Substitutions in an antibody Fv against a cyclophilin-like domain

One serine stands out in this site: it sits in a target strand and hydrogen-bonds to the backbone of three residues in a single antibody loop. The target is a cyclophilin-like domain-containing protein from the Terrabacteria group, possibly just one domain of it. All structures and binding outcomes here are computed, not measured.

Target: MKLYINDTLVPVIWEDNASTRSLMEDVSEGDMVISMSRYGGNEQVGSLRKQYRSNDKQMTTHNGDIVLYNSNNLVVFYGSNSWAYTKLGKIDLPEQEVTDLLSNEDVIITIKK

Starting Fv: VH: QVQLQESGPGLVKPSETLSLTCTVSGFSVGSDAWHWVRQAPGKGLEWLGVIFPFGYTKYNTPFTSRLTISVDTSKNQFSLKLSSVTAADTAVYYCAREYVNGLDHWGQGTLVTVSS VL: EIVLTQSPDFQSVTPKEKVTITCRASQSVYYLLHWYQQKPDQSPKLLIKHATTLESGIPSRFSGSGSGTDFTLTINSLEAEDAATYYCQQNLRIRFTFGQGTKLEIK

Predicted complex (target, then binder):
Amino acid sequence: MKLYINDTLVPVIWEDNASTRSLMEDVSEGDMVISMSRYGGNEQVGSLRKQYRSNDKQMTTHNGDIVLYNSNNLVVFYGSNSWAYTKLGKIDLPEQEVTDLLSNEDVIITIKK
Amino acid sequence: QVQLQESGPGLVKPSETLSLTCTVSGFSVGSDAWHWVRQAPGKGLEWLGVIFPFGYTKYNTPFTSRLTISVDTSKNQFSLKLSSVTAADTAVYYCAREYVNGLDHWGQGTLVTVSS
Amino acid sequence: EIVLTQSPDFQSVTPKEKVTITCRASQSVYYLLHWYQQKPDQSPKLLIKHATTLESGIPSRFSGSGSGTDFTLTINSLEAEDAATYYCQQNLRIRFTFGQGTKLEIK
């Protein structure tokens, strides 16, 4: 799966779990577009088009982490939070580049095959 | 079931602040995104703004200097304040819940008239 | 700013007819377009999310199609209760805008 922040392709190390496999199935049928909003000064949050399988575990997130929240929200971090999430992957960029991509405006995330 | 009910004064004088409250039942106000939408008599729907869980807000551009949306989790309510109103602010005001990108529950609407 | 333009503004319709309403966005909104029904003196009611997904409890005679900039709401066999004003709405970048509305009246 390829992840775009606005029009910028970013490298992602995806987890291999039931959640990411379900996302991959949907993305194979058409691009996934998520309208994101900055939240808490640490993260972007956006509504998915349905509930996905989740296996939430208490975790502390870090810059670049990509998680599923409440089964129906995509969350991408440029800071840290501690909560129950299902990890989906991590952006493979230096922290300052992740922060520059995510902290300056509400973004559109596109996930493609 | 989720139910939403708008309340507040139906008449507001020009230059004063319009203040409305939406009371939410059947669901926690702290777990979803909550919107205000208005409709001037005989006109279409106009989005005003949204409050997200934990208090983040987004406002439609024309209202950024006049509009405040807030949440009171202890009363399961969220509210609207629109300052410096004019006759152009006369409308039916709706509160609504956003779930999975759609406004799936709406209040009944309350008419606010701005008149001296 | 994303402007949604609906067509027609008004249509007089006969029961059992197939009715189509269009919504055109000034720039691509992908599939982030939704349809609402508002009957006189009532609150809006969500019909369709994400261009094509019918909301629970909405009759199957309603359907939506399109992506990008061009979208259509279809009522396959109109019923008298479908007389209402219909709005499209987009939420790209969390900035909601509505179309100007399409009023359907029964002949």

Numbering is sequential along each chain, not by an antibody scheme. The serine is target Ser35, held by light-chain CDR-L3. Heavy-chain CDR-H2 gathers around target Tyr39, and both chains reach target Arg49. Each variant is built on and compared with the reference, the best design so far, initially the starting Fv.

1. Light-chain p.Arg93Ser replaces a CDR-L3 arginine that salt-bridges target Glu105, hydrogen-bonds to the Asp106 backbone, rests on Ile108 and bonds to Ser35 through its own backbone. Predicted binding verdict: worsened. The variant cannot be placed reliably on the target. Serine is probably too short to supply the arginine's side-chain contacts.

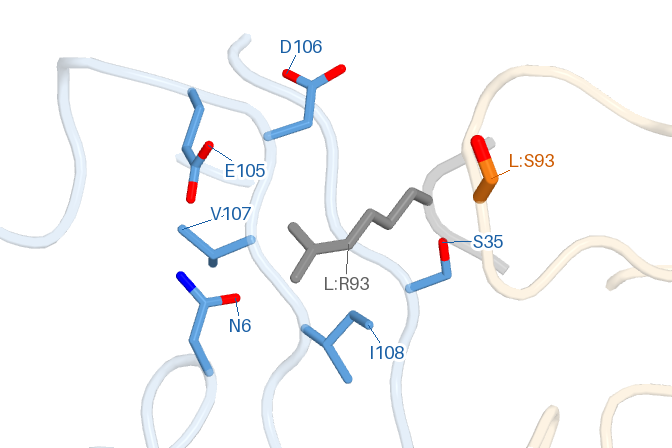
Light-chain p.Arg93Ser laid onto the reference pose, with the old side chain gray, the new one orange, and target residues including Ser35, Glu105, Asp106 and Ile108 blue. Throughout, dashed lines are the polar contacts of just the one model drawn; a bond that most other predictions lack is treated as absent in the text.

2. Light-chain p.Tyr31Val/p.Leu92Tyr alters two loops. Tyr31 of CDR-L1 hydrogen-bonds to the target Val33 backbone and lies against Val33 and Arg49; Leu92 of CDR-L3 touches target Ile108. This variant is one to drop, predicted to bind far worse. No dependable pose emerges. A lost hydrogen bond or crowding near Ile108 could be responsible.

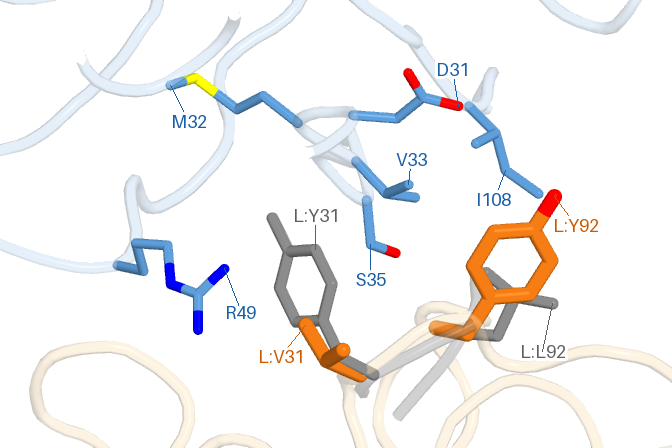
Light-chain p.Tyr31Val/p.Leu92Tyr laid onto the reference pose, with target Val33, Arg49 and Ile108.

3. Light-chain p.Ile94Lys changes a CDR-L3 residue whose only contact is a backbone hydrogen bond to target Ser35. The variant is expected to show far stronger binding and becomes the reference. Lys94 keeps that bond and reaches target Ser37, which also gains a hydrogen bond from heavy-chain Lys58. Light-chain Arg93 loses its salt bridge but settles against target Asp106. A flexible side chain with a charged tip may suit this polar stretch better than branched isoleucine.

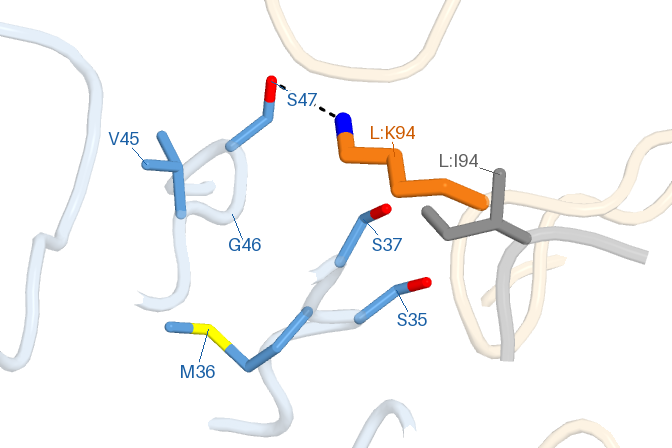
Light-chain p.Ile94Lys with target Ser35, Met36 and Ser37.

4. In heavy-chain p.Phe52Tyr/light-chain p.Thr53Gln, the original CDR-H2 phenylalanine lies against target Ser37 and Tyr39, while the CDR-L2 threonine grazes Arg49. The pair leaves the modelled hold on the target far looser. Heavy-chain Tyr52 has no lasting contact, heavy-chain Tyr56 leaves target Gly40, and light-chain Gln53 remains marginal. The added hydroxyl may not fit, though neither substitution is tested alone.

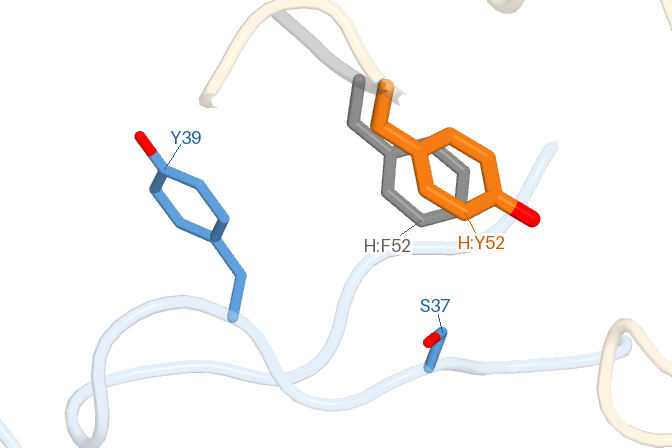
Heavy-chain p.Phe52Tyr with target Ser37 and Tyr39.

5. Heavy-chain p.Tyr56Lys/light-chain p.Lys94Arg replaces a CDR-H2 ring covering target Tyr39 and Gly40, and the lysine contacting Ser35 and Ser37. Seemingly, the variant's predicted affinity is far lower than the reference's. Heavy-chain Lys56 bonds to target Ser37, Asp106 and the Arg38 backbone, and light-chain Arg94 retains the lysine's partners, but heavy-chain Phe52 slips off Ser37. New polar bonds may not repay the loss of a ring, or the bulkier arginine may be at fault.

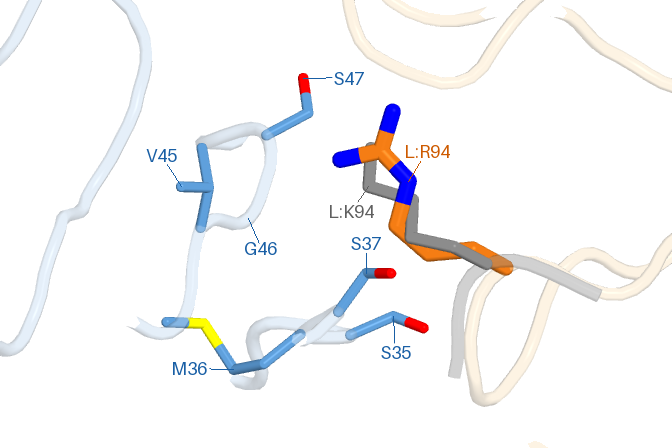
Light-chain p.Lys94Arg with target Ser35, Met36 and Ser37.

6. Light-chain p.Arg93Met exchanges the arginine that bonds to target Ser35 and the Asp106 backbone while lying along Asp106 and Ile108. Per the model, it probably lowers affinity a great deal. Methionine keeps the Ser35 bond and touches target Asp106, Val107 and Ile108, but the Asp106 hydrogen bond disappears, as do heavy-chain contacts with Ser37, Tyr69 and Asn70. Taken with the serine variant, this suggests the position needs arginine's polar tip as well as its length.

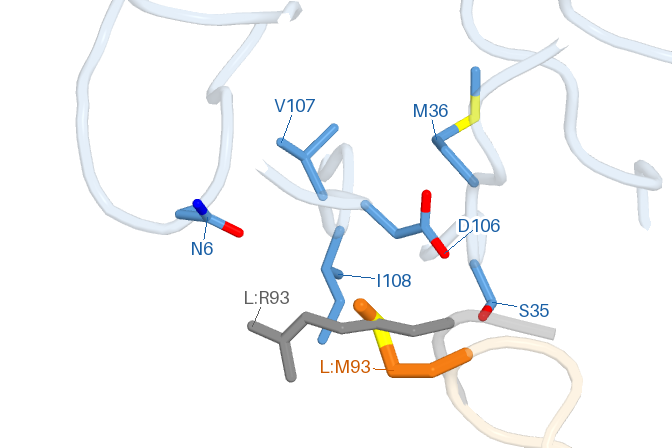
Light-chain p.Arg93Met with target Ser35, Asp106, Val107 and Ile108.

7. Light-chain p.Tyr30Phe removes the hydroxyl from a CDR-L1 ring resting on target Val33 and Ile108. Computed binding verdict: worsened. Phenylalanine touches the same residues, so the contacts do not explain the decline.

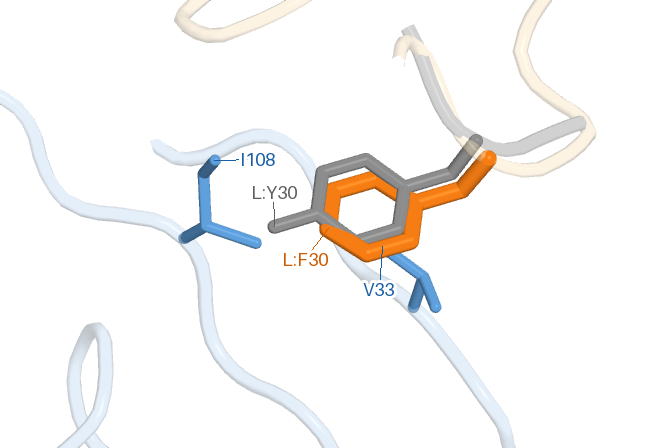
Light-chain p.Tyr30Phe with target Val33 and Ile108.

8. Heavy-chain p.Tyr56Leu/p.Val100Arg changes the ring over target Tyr39 and Gly40, and a CDR-H3 valine against Arg49. The variant is dropped, as it binds far worse in the prediction. Leu56 retains only target Tyr39, while Arg100 extends along target Arg49, Lys50 and Gln51. Heavy-chain contacts also shift: Phe52 leaves target Tyr39, Phe54 trades Trp83 for Val45, and Ser31 releases Asn70. Both ring loss and added positive charge beside basic target residues are plausible costs.

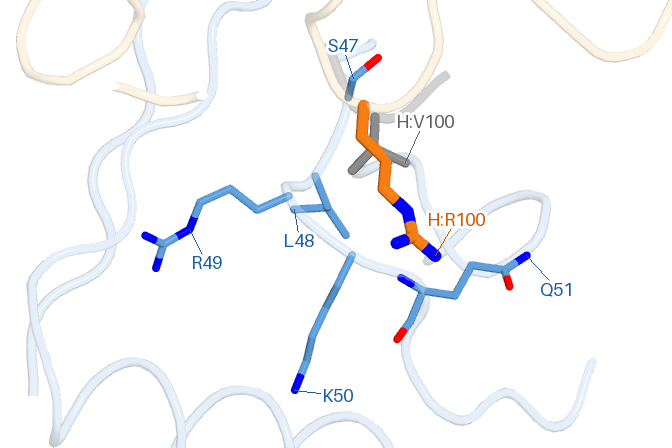
Heavy-chain p.Val100Arg with target Arg49, Lys50 and Gln51.

9. Heavy-chain p.Val100Leu changes only the valine that touches target Arg49. The variant is predicted to show stronger binding than the reference and replaces it. Leucine reaches both Arg49 and Lys50 in the target loop. Light-chain Thr53 now hydrogen-bonds to Arg49, and light-chain Leu32 meets target Ser35. A longer uncharged side chain probably fits better along the aliphatic stems of the two basic residues.

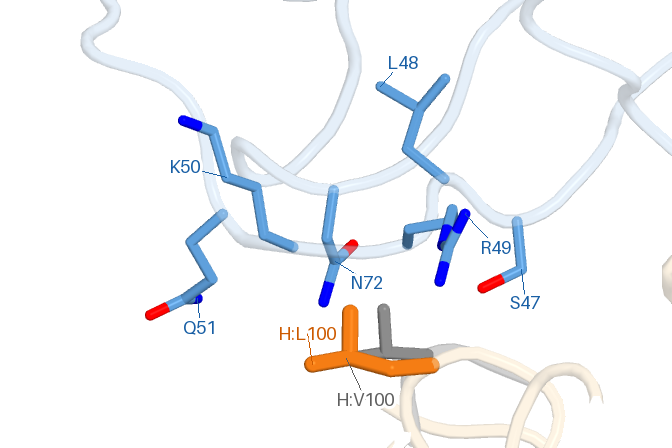
Heavy-chain p.Val100Leu with target Arg49, Lys50 and Asn72.

10. Heavy-chain p.Lys58Ser/p.Asn101Ser replaces a CDR-H2 lysine that hydrogen-bonds to target Ser37 and salt-bridges Asp106, and a CDR-H3 asparagine that brushes Ser47 and Leu48. This leaves the predicted hold much looser. Ser58 makes no persistent contact, Ser101 stays peripheral, and heavy-chain contacts with target Gly40, Asn70 and Trp83 lapse. Losing the lysine's bonds is the likelier cause, but the pair does not isolate it.

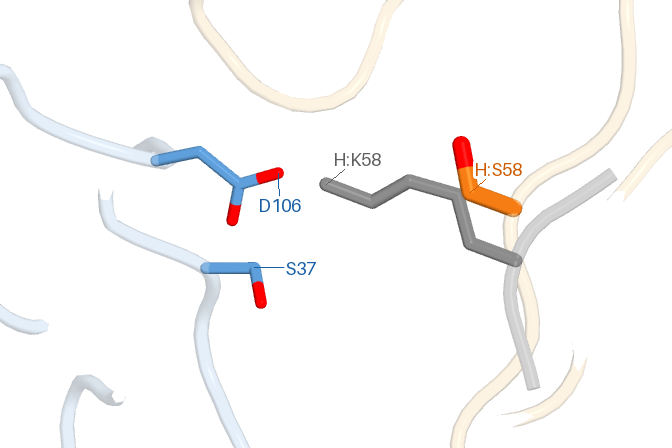
Heavy-chain p.Lys58Ser with target Ser37 and Asp106.

11. Heavy-chain p.Ser31Gly removes the side chain of a CDR-H1 residue whose backbone hydrogen-bonds to target Asn70. The variant's computed affinity seems about the same, and the reference stands. Glycine only skims Asn70, suggesting that neither the serine side chain nor this bond contributes much.

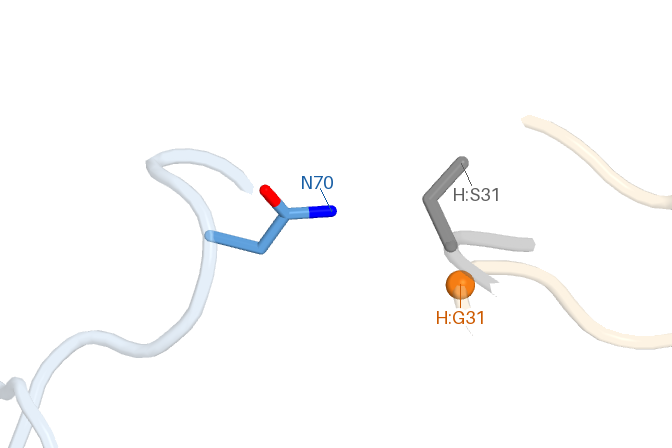
Heavy-chain p.Ser31Gly with target Asn70.

12. Heavy-chain p.Phe52Gly/light-chain p.Asn91Asp alters a ring lying against target Tyr39 and a CDR-L3 residue whose backbone bonds to Ser35. Per the model, the pair probably lowers affinity sharply. Light-chain Asp91 keeps its bond, but heavy-chain Gly52 makes no stable contact. Neighbouring residues rearrange, gaining contacts with target Val45 and Ser47 and losing Gly40 and Trp83. A gap left by the ring is a plausible cause, though the new negative charge may contribute.

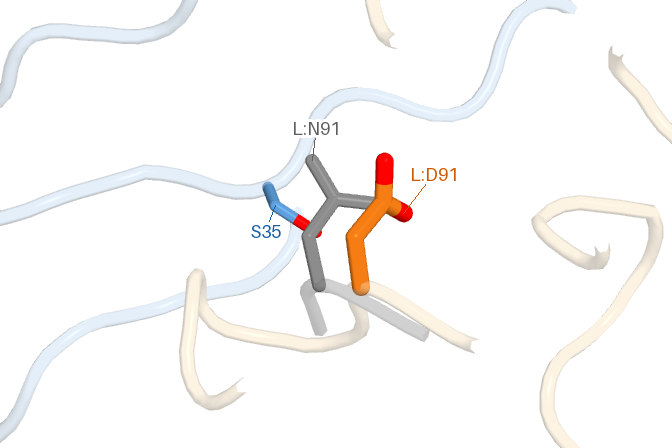
Light-chain p.Asn91Asp with target Ser35.

13. Light-chain p.Tyr31Met replaces the tyrosine that hydrogen-bonds to the target Val33 backbone and leans on Val33 and Arg49. Predicted binding verdict: greatly worsened. Methionine finds no consistent partner, so a flexible hydrophobic side chain apparently cannot stand in for the ring and its hydroxyl.

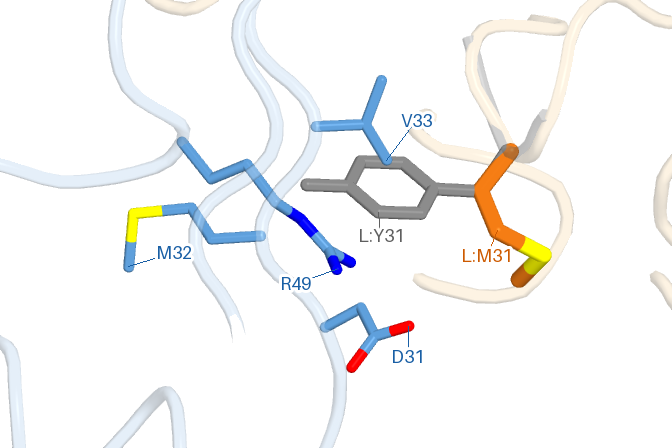
Light-chain p.Tyr31Met with target Asp31, Met32, Val33 and Arg49.

14. Light-chain p.Tyr31Arg puts a long, charged hydrogen-bond donor in place of the same tyrosine against target Val33 and Arg49. The variant is set aside, with far worse binding predicted. Its pose is too uncertain for contacts to be read. Loss of the tyrosine's fit, perhaps compounded by repulsion from Arg49, may account for this.

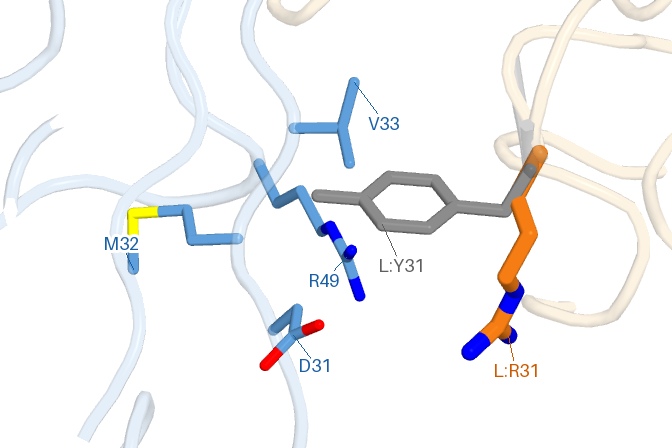
Light-chain p.Tyr31Arg with target Asp31, Met32, Val33 and Arg49.

15. Heavy-chain p.Ser31Gly/p.Ala33Ser changes two CDR-H1 residues: the serine bonds to target Asn70 through its backbone, and the alanine has no regular target contact. The variant is expected to show stronger binding and becomes the reference. Gly31 keeps the Asn70 bond here, while Ser33 does not engage the target steadily. Since glycine alone is neutral, the gain appears to need Ser33, by itself or with Gly31. Direct contacts do not explain it; an effect on loop shape is possible.

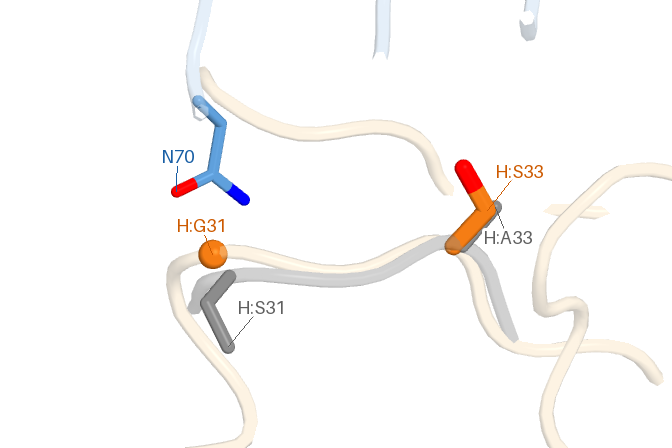
Heavy-chain p.Ser31Gly/p.Ala33Ser with target Asn70.

16. Heavy-chain p.Phe54Leu/light-chain p.Asn91Gln replaces a CDR-H2 ring nestled among target Tyr39, Tyr69 and Trp83, and the asparagine whose backbone bonds to Ser35. The pair leaves the modelled hold looser. Light-chain Gln91 preserves its bond. Heavy-chain Leu54 keeps Tyr39 and Trp83 and adds a backbone bond to Tyr39, but both it and heavy-chain Pro53 lose Tyr69. Leucine may fill this aromatic cluster less well, although the glutamine's share is unknown.

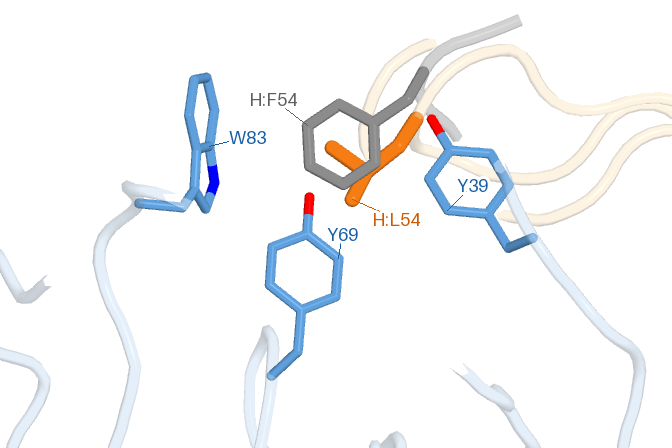
Heavy-chain p.Phe54Leu with target Tyr39, Tyr69 and Trp83.

17. Light-chain p.Tyr31His gives a smaller polar ring to the position that bonds to the target Val33 backbone and contacts Val33 and Arg49. Seemingly, the variant's computed affinity is far lower. Histidine merely grazes Arg49, and light-chain Thr53 loses its hydrogen bond to that residue. The ring is probably too short to reach Val33.

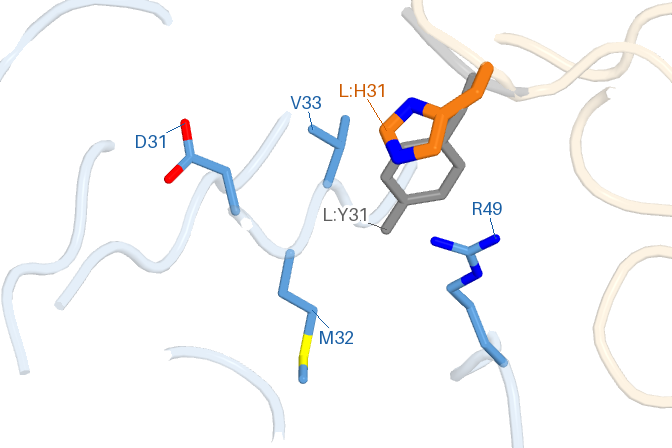
Light-chain p.Tyr31His with target Asp31, Met32, Val33 and Arg49.

The best design overall is variant 15, carrying heavy-chain p.Ser31Gly/p.Ala33Ser/p.Val100Leu and light-chain p.Ile94Lys. It is predicted to bind far better than the starting Fv, with a confidently modelled interface.

Final Fv: VH: QVQLQESGPGLVKPSETLSLTCTVSGFSVGGDSWHWVRQAPGKGLEWLGVIFPFGYTKYNTPFTSRLTISVDTSKNQFSLKLSSVTAADTAVYYCAREYLNGLDHWGQGTLVTVSS VL: EIVLTQSPDFQSVTPKEKVTITCRASQSVYYLLHWYQQKPDQSPKLLIKHATTLESGIPSRFSGSGSGTDFTLTINSLEAEDAATYYCQQNLRKRFTFGQGTKLEIK

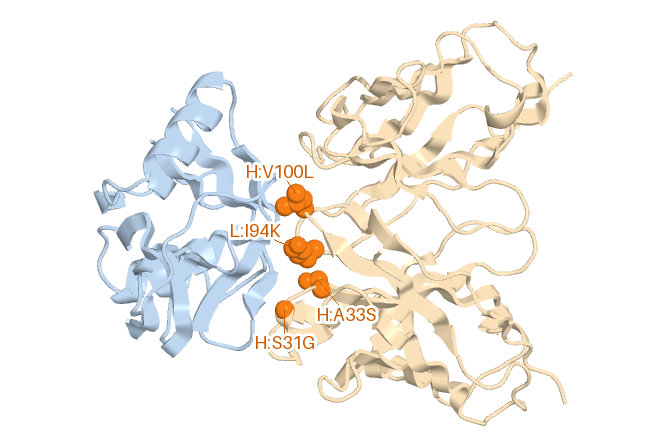
The final complex, with the target pale blue, the binder pale orange, and side chains that differ from the start as orange spheres.

On the light chain, the predictions favor backbone hydrogen bonds from positions 91, 93 and 94 to target Ser35, with arginine at 93 reaching the target Asp106 backbone and lysine at 94 beside target Ser37. They strongly favor light-chain Tyr31 against target Val33 and Arg49, where methionine, arginine and histidine each fare far worse. Tyrosine also outranks phenylalanine at light-chain position 30.

On the heavy chain, they favor leucine over valine at 100, along target Arg49 and Lys50, and the Gly31/Ser33 pair in CDR-H1. They also favor keeping aromatic Phe52, Phe54 and Tyr56 around target Tyr39, and Lys58 paired with target Asp106, though this evidence comes only from double substitutions.

The changes to avoid, by these predictions, are removing interface rings, stripping polar tips that reach the target's backbone and, probably, adding positive charge near target Arg49.